Scientist: A glutamine on a helix of this TadE-like protein faces our antibody Fv, in a site that also takes in loops and strands.

The target sequence is: MVLFFLAALQLGFALHVRNMLIENAVEGARYGARADSTPQLGAARTRELITASLTESYARDVSASVVTEGDAQVVRITVRAPLPILGPFGPSQSLTVSGRAYEEAQ

The starting Fv is: VH: QVQLVQSGAEVKKPGASVKVSCKAFGYTFTQHYMHWVRQAPGQGLEWVGWIRAGNGITNYAQKFQGRVTMTRDTSISTAYMELSRLRSDDTAVYYCARMGPDPNDDYIWGQGTMVTVSS VL: DIQMTQSPSSVSASVGDRVTIACRASESVGTLLNWYQQRPGKAPQLLIYAASYLQSGVPSRFSGSGSGTDFTLTINSLQPEDFATYYCQQEGHPQVTFGGGTKLEIK

Folding the sequences together gives this model.
């Protein structure tokens, strides 16, 4: 009974963290996609947002890249973070999320 | 393995132009920026500019505006830096580099290209 | 243009010493400050990224701190291979700049 209740709370918290990471990755991607910006500036923005809304431990593996989708260039910010409460279900597991935004045309 | 291989040393006279190439291996060239950094003999590092390999958008240091042109050929994963109206204080080693804080993509520097400008 | 002022321009030290190198930006760069080591005749190598994070493979005797405009690189217990030139580099602006360098020499 107690373990089931704690597991449900942990799942809710994990989903909240995942959604926060996605939102912060998308914002960083938008920032990095500007013509007067760089992907590295986008990743830094994501790290700032994660640190402000969560904790620095979720911001240690944030990367940026430019990917081609069709004939458009897209900034992608990828966050790899530890799973925030899975206890007995695999301590080596992690979340990987990303946010994407189209690069401004020249 | 990820590496950047640059063209060979060049000797130029004042007023000429030089075009240095940088061929990328081991990663998706169009998904990164390429930076150019120079170092005069006995001097510090000086950033020249970057190019977005995917779409060719560039950003140059103010000192080099009007004299530098950065291009790339995505079919051969190669970036180019051309510096015109050379003068003796342009004598330096020119590096291409993939820079930035990305724990999944190592910072990679080319071996450097010595450009000597002398009469 | 963000100007990076690095001090000292050179320092003499012995193996085992602790050395601190400073870097000051003319405007805030947040935490987007990197530290490079360059040995003679070689391309620069990244030591510290984002002000305080150690690059993979870098010994723990290296550490970085700071944010905004003031940054430091600290080398604890110098080793013979640490005698090189060190550069700070900001990327908190779309145009990158390097510090003037600090040459670390054996005393």
């Amino acid at each position: 009974m107690v373990l089931f209740f704690l597991a449900a709370l942990q799942l809710g918290f994990a989903l909240h963290v995942r959604n926060m990471l996605i939102e912060n990755a998308v914002e960083g991607a938008r920032y990095g996609a500007r013509a007067d910006s760089t992907p590295q500036l986008g990743a830094a923005r994501t790290r700032e947002l994660i640190t402000a809304s969560l904790t620095e431990s979720y911001a240690r593996d944030v990367s940026a890249s430019v990917v081609t989708e069709g004939d458009a260039q897209v900034v992608r910010i990828t966050v790899r973070a530890p799973l925030p409460i899975l206890g007995p279900f695999g301590p080596s597991q992690s979340l990987t999320v990303s946010g994407r935004a189209y690069e401004e045309a020249q | 393995q990820v590496q950047l291989v640059q063209s060979g040393a060049e000797v130029k006279k004042p007023g000429a132009s030089v075009k240095v190439s940088c061929k990328a291996f081991g990663y998706t060239f169009t998904q990164h920026y390429m930076h150019w950094v120079r170092q005069a003999p006995g001097q510090g590092l000086e950033w020249v500019g970057w190019i977005r390999a995917g779409n060719g958008i560039t950003n140059y240091a103010q000192k080099f505006q009007g004299r530098v042109t950065m291009t790339r050929d995505t079919s051969i994963s190669t970036a180019y830096m051309e510096l015109s109206r050379l003068r003796s204080d342009d004598t330096a080693v020119y590096y291409c580099a993939r820079m930035g804080p990305d724990p999944n993509d190592d910072y990679i520097w080319g071996q450097g290209t010595m450009v000597t400008v002398s009469s | 243009d963000i100007q990076m002022t690095q001090s000292p321009s050179s320092v003499s030290a012995s193996v085992g010493d602790r050395v601190t190198i400073a870097c000051r930006a003319s405007e805030s760069v947040g935490t987007l400050l990197n530290w490079y080591q360059q040995r003679p005749g070689k391309a620069p190598q990244l030591l510290i990224y984002a002000a305080s994070y150690l690059q993979s493979g870098v010994p723990s005797r290296f550490s970085g701190s700071g944010s905004g405009t003031d940054f430091t690189l600290t080398i604890n217990s110098l080793q013979p291979e640490d005698f090189a030139t060190y550069y700070c580099q900001q990327e908190g602006h779309p145009q990158v700049t390097f510090g003037g360098g600090t040459k670390l020499e054996i005393k």

How should I read the mutants?

Colleague: Every structure and outcome here is computed, with nothing measured in a lab. H: and L: mark the antibody's heavy and light chains, and unprefixed residues, like that glutamine, Gln40, are the target's. Numbering runs sequentially along each chain. Each mutant is compared with the parent sequence, the best design so far.

Scientist: H:Tyr33 in CDR-H1 rests against Thr38 and Pro39. What does H:Tyr33His do?

Colleague: Predicted affinity falls sharply, and no reliable binding pose emerges. The smaller, more polar histidine probably covers this junction of loop and helix poorly.

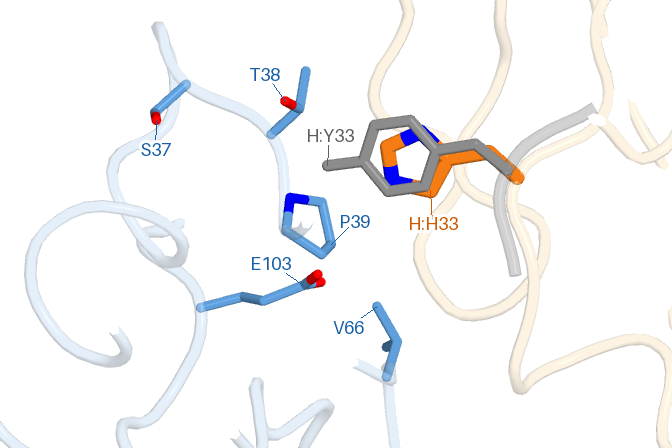
H:Tyr33His near Thr38 and Pro39, with the old side chain gray, the new one orange and target residues blue. These views use one predicted model apiece and draw its polar contacts as dashes; the text follows the consensus of the predictions, so the two can differ.

Scientist: In CDR-H2, H:Arg52 hydrogen-bonds to the backbone of Arg34 and Ser37 and forms a salt bridge with Glu103, while H:Gly56 has no consistent contact. What about H:Arg52Leu with H:Gly56Arg?

Colleague: That mutant ranks far worse, and its placement is uncertain. Leucine's side chain cannot donate those hydrogen bonds, a plausible cause, though either substitution could be responsible.

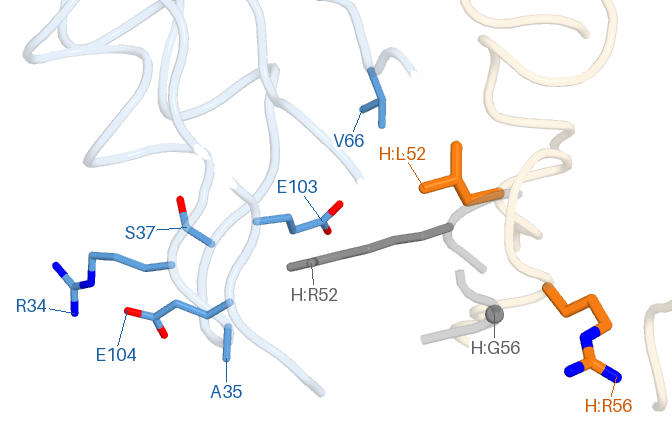
H:Arg52Leu and H:Gly56Arg, shown with Arg34, Ser37 and Glu103.

Scientist: H:Gln31 in CDR-H1 lies against the strand residues Val66 and Val67. How does H:Gln31His fare?

Colleague: Its predicted affinity is lower, with no dependable pose. A rigid ring may follow the strand less easily than flexible glutamine.

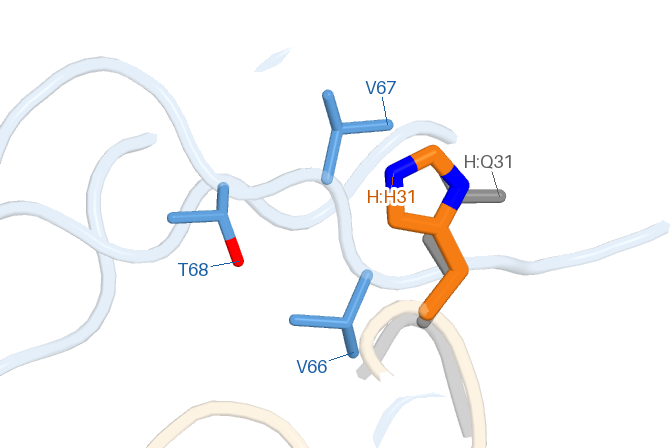
H:Gln31His beside Val66, Val67 and Thr68.

Scientist: H:Pro101 in CDR-H3 only grazes Gln40. And H:Pro101Phe?

Colleague: Predicted affinity rises greatly, and this becomes the parent sequence. The phenylalanine contacts Pro39 and Gln40 on the helix and Ala64 and Val66 on the strand, probably burying a largely nonpolar patch between them. Elsewhere, L:Glu91 gains a hydrogen bond to Gln40, and H:Asn55 loses one to Glu103.

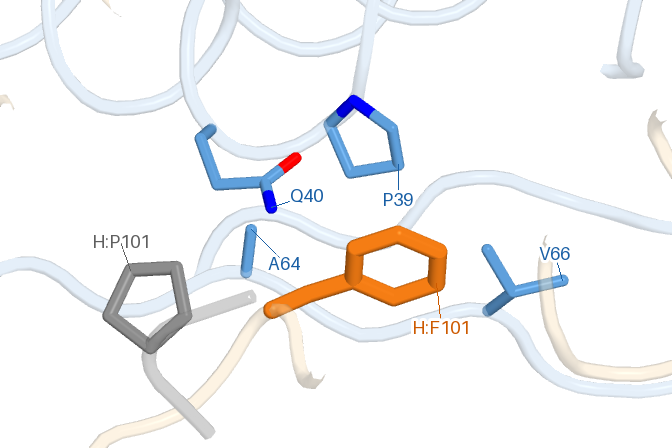
H:Pro101Phe among Pro39, Gln40, Ala64 and Val66, with the old binder overlaid on the new pose.

Scientist: H:Gln31 now hydrogen-bonds to Thr68 as well as touching the valines. What happens with H:Gln31Tyr?

Colleague: It is far inferior by the score, and the complex is poorly defined. Tyrosine may be too bulky to fit there and keep the bond to Thr68.

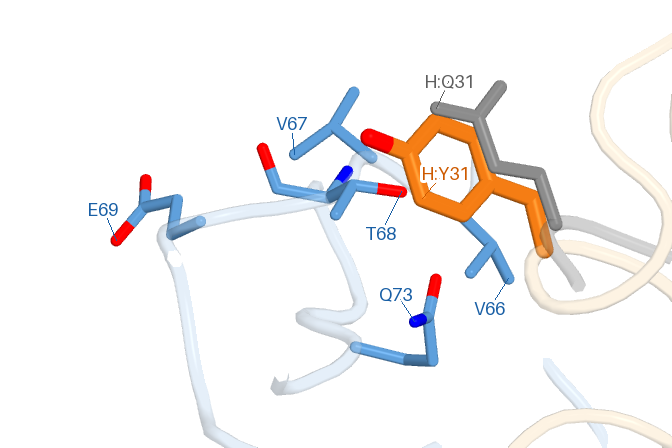
H:Gln31Tyr overlaid on the earlier pose, near Val66, Val67 and Thr68.

Scientist: H:Arg52 still holds the loop backbone and touches Glu103, and H:Gly54 brushes Gln73. Suppose we combine H:Arg52Gln and H:Gly54Tyr?

Colleague: The pair is predicted to weaken binding greatly, leaving no trustworthy pose. Glutamine lacks arginine's reach and charge, and replacing glycine could strain CDR-H2, but the effects can't be separated.

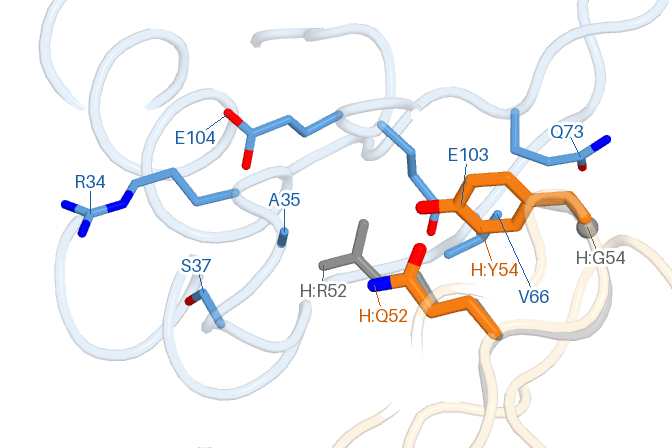
H:Arg52Gln and H:Gly54Tyr overlaid on the earlier pose, with Arg34, Ser37, Gln73 and Glu103.

Scientist: In CDR-L3, L:Pro94 sits against Asp36 and Leu41. What comes of L:Pro94Ala?

Colleague: It ranks better and is carried forward. Alanine only skims Asp36, Ser37, Thr38 and Leu41, while Gln40 loses its hydrogen bond with the H:Gly100 backbone and its contact with H:Phe101. The contacts don't explain the gain; perhaps the antibody loop settles more easily without proline.

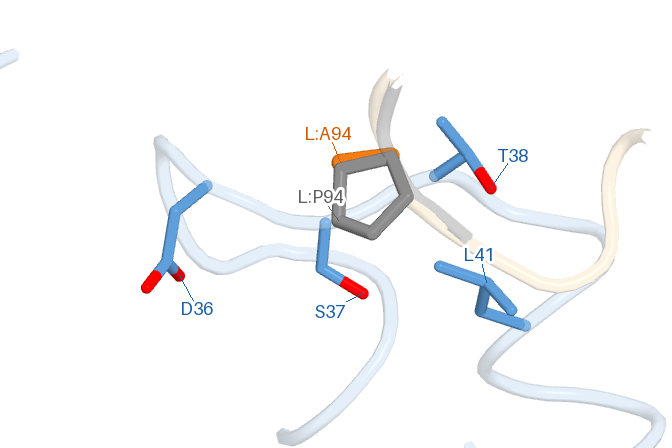
L:Pro94Ala near Asp36, Ser37, Thr38 and Leu41.

Scientist: H:Phe101 now spans Pro39, Ala64, Ser65 and Val66. How does H:Phe101Thr compare?

Colleague: Predicted affinity is much lower. Threonine touches only Gln40, apparently too short to reach the strand. Glu103 regains its salt bridge with H:Arg52 and hydrogen bond with H:Asn55, but these don't compensate.

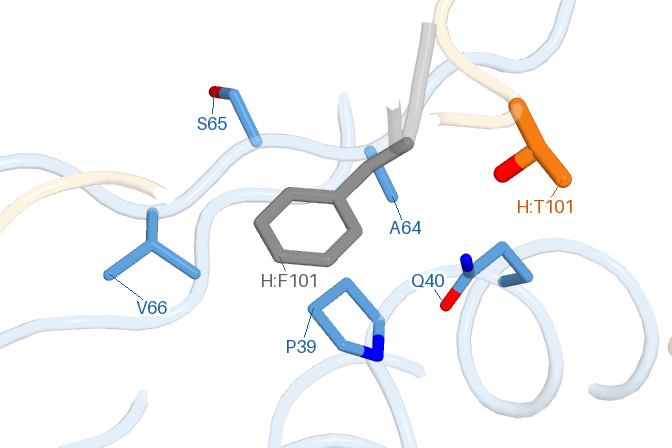
H:Phe101Thr with Pro39, Gln40 and Ala64 through Val66.

Scientist: H:Trp50 in CDR-H2 leans on Thr38. What about H:Trp50Tyr?

Colleague: The mutant ranks worse. Tyrosine still meets Thr38, but its neighbors rearrange. H:Tyr33 and H:Arg52 gain polar links to Glu103, and H:Arg52 another to the Ala35 backbone. Meanwhile H:Tyr33 leaves Thr38, and hydrogen bonds disappear between H:Gln31 and Thr68 and between H:Asn55 and the Glu104 backbone. Those losses may outweigh the gains.

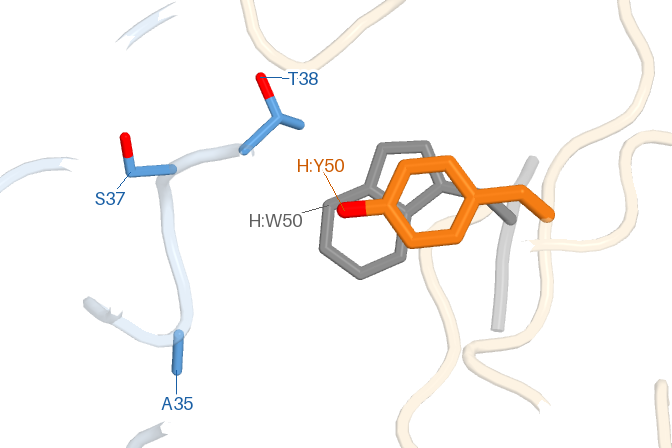
H:Trp50Tyr beside Ala35, Ser37 and Thr38.

Scientist: L:Ala94 makes only light contact with Asp36 through Thr38 and with Leu41. What does L:Ala94Arg give?

Colleague: Predicted affinity falls steeply, with no clear docking arrangement. Despite the nearby negative charge of Asp36, there is probably too little room for arginine.

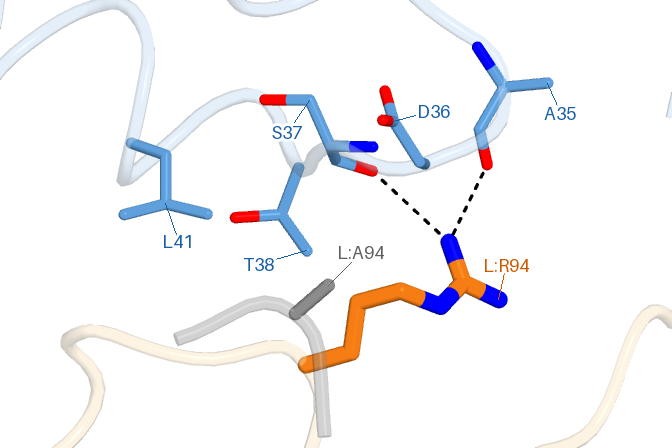
L:Ala94Arg near Asp36, Thr38 and Leu41.

Scientist: In this parent sequence, H:Arg52 bonds to the backbone of Ala33, Arg34 and Ser37. And H:Arg52Tyr alone?

Colleague: It ranks far worse and can't be placed reliably. A stiff, neutral ring seems a poor replacement for a flexible, positive donor facing backbone carbonyls.

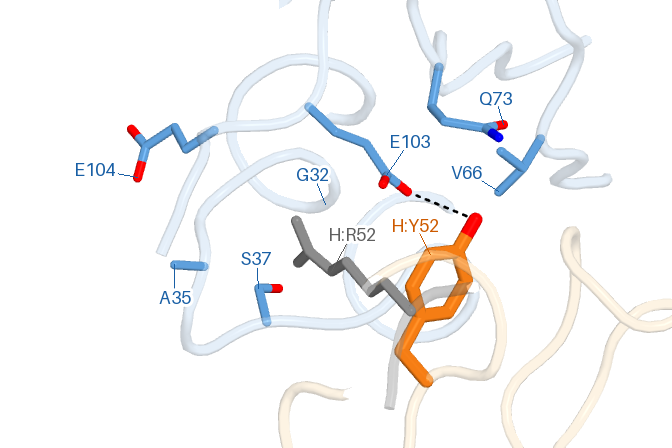
H:Arg52Tyr with Gly32, Ala35, Ser37 and Glu103.

Scientist: Back at H:Phe101, which covers Pro39 and Ala64 through Val66, what does H:Phe101Leu do?

Colleague: It is predicted to weaken binding substantially. Leucine keeps Pro39 and Val66 but misses Ala64 and Ser65. Polar links to Glu103 and Gln40 return, while those to Thr68 and Glu104 go, as does the contact of H:Ile57 with Ala35. Hydrophobicity alone seems insufficient without the ring's broad face.

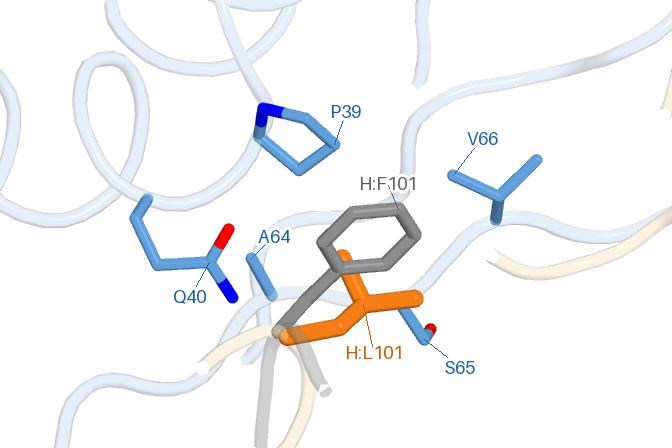
H:Phe101Leu among Pro39, Ala64, Ser65 and Val66.

Scientist: H:Gln31 retains its contacts with Val66, Val67 and Thr68. How about H:Gln31Phe?

Colleague: Predicted affinity is far lower, and no convincing pose forms. Phenylalanine's side chain cannot hydrogen-bond to Thr68, but histidine and tyrosine have polar groups and also lose ground, so shape probably matters too.

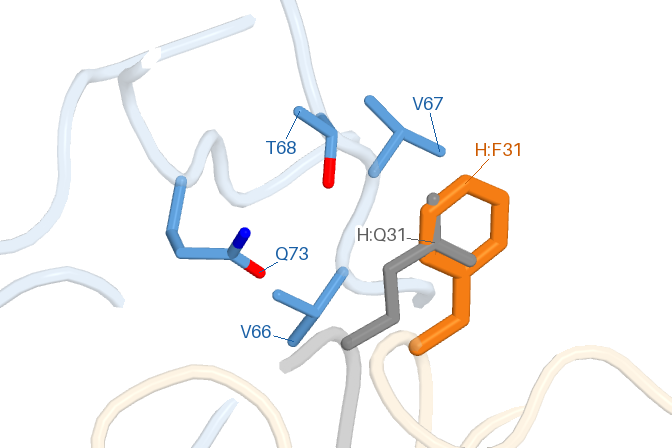
H:Gln31Phe beside Val66, Val67, Thr68 and Gln73.

Scientist: H:Arg52 holds the backbone at Ala33, Arg34 and Ser37, while L:Glu91 in CDR-L3 touches and hydrogen-bonds to Gln40. What about H:Arg52Lys with L:Glu91Thr?

Colleague: This mutant is superior by the score and becomes the parent sequence. Lysine bonds to the backbone of Arg34, Ala35 and Ser37, and threonine keeps a hydrogen bond to Gln40. The framework residue L:Tyr49 now bonds to Gln40 too, and H:Tyr33 both touches and hydrogen-bonds to Glu103. Lysine plausibly preserves arginine's role while the smaller threonine makes room around Gln40, but neither substitution can be credited alone.

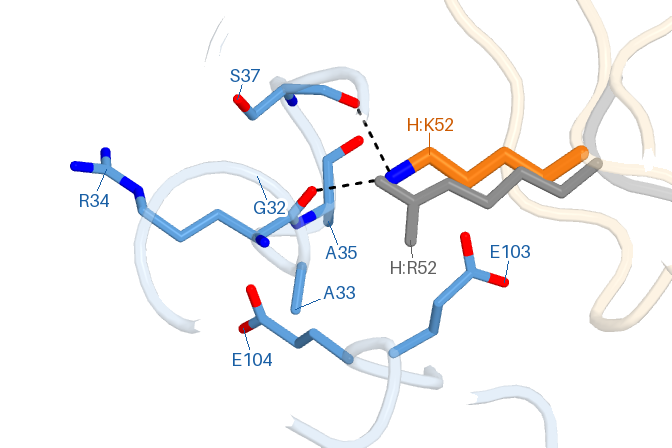
H:Arg52Lys with Arg34, Ala35, Ser37 and Glu103.

Scientist: With H:Lys52 bonded to that loop backbone, what follows from H:Lys52Thr?

Colleague: Predicted affinity falls a long way, and the binding mode becomes uncertain. Threonine is uncharged and probably too short to reach those carbonyls.

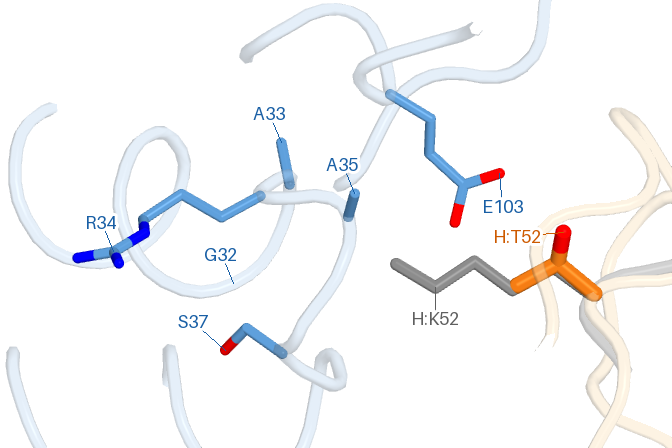
H:Lys52Thr overlaid on the earlier pose, near Arg34, Ala35 and Ser37.

Scientist: H:Trp50 still rests on Thr38. How does H:Trp50Phe rank?

Colleague: About the same, so the parent sequence keeps tryptophan. Phenylalanine also contacts Thr38, suggesting that a smaller ring suffices. Tyrosine's drawback may be its hydroxyl, although that mutant has a different parent sequence.

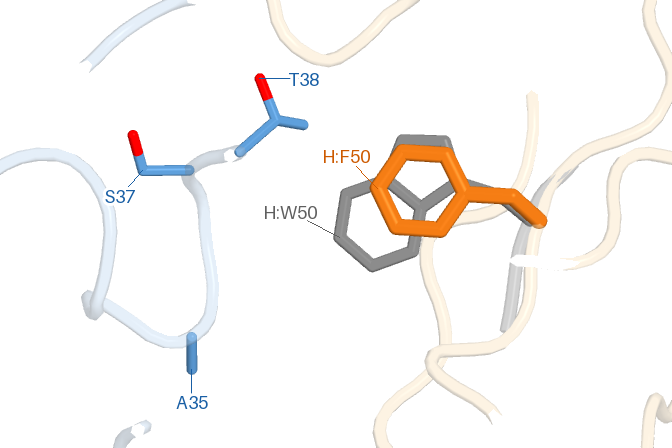
H:Trp50Phe beside Ala35, Ser37 and Thr38.

Scientist: Which design is best overall?

Colleague: The one carrying H:Arg52Lys, H:Pro101Phe, L:Glu91Thr and L:Pro94Ala. It ranks far better than the start and has a confidently predicted interface.

Its sequence is: VH: QVQLVQSGAEVKKPGASVKVSCKAFGYTFTQHYMHWVRQAPGQGLEWVGWIKAGNGITNYAQKFQGRVTMTRDTSISTAYMELSRLRSDDTAVYYCARMGFDPNDDYIWGQGTMVTVSS VL: DIQMTQSPSSVSASVGDRVTIACRASESVGTLLNWYQQRPGKAPQLLIYAASYLQSGVPSRFSGSGSGTDFTLTINSLQPEDFATYYCQQTGHAQVTFGGGTKLEIK

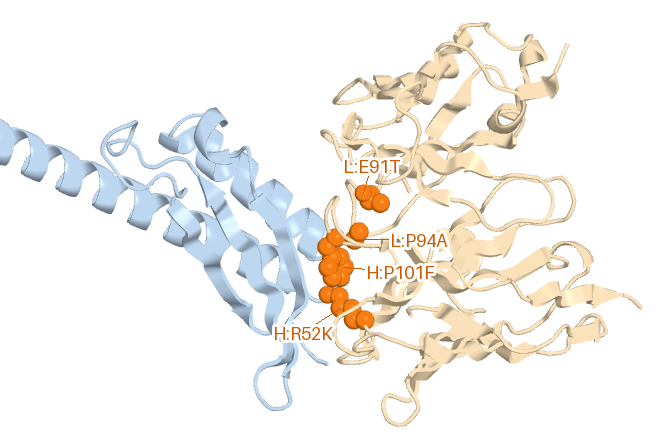
The final complex, with the target pale blue, the binder pale orange and side chains that differ from the start as orange spheres.

Scientist: So what does this target want from a binder?

Colleague: The predictions favor a broad aromatic side chain, H:Phe101, bridging Pro39 and the strand from Ala64 to Val66. They also favor a long, positive donor, H:Lys52 or H:Arg52, facing the loop backbone from Arg34 to Ser37. A salt bridge to Glu103 appears dispensable.

Around those anchors, they prefer slender, polar H:Gln31 along Val66 to Thr68, H:Tyr33 across Thr38, Pro39 and Glu103, and H:Trp50 or H:Phe50 on Thr38. In the best design, L:Tyr49 and L:Thr91 hydrogen-bond to Gln40, with L:Leu32 against it and small L:Ala94 beside the target loop.

The predictions argue against rings in place of H:Gln31, histidine for H:Tyr33, tyrosine for H:Trp50, neutral replacements for H:Lys52, smaller side chains for H:Phe101, and arginine for L:Ala94.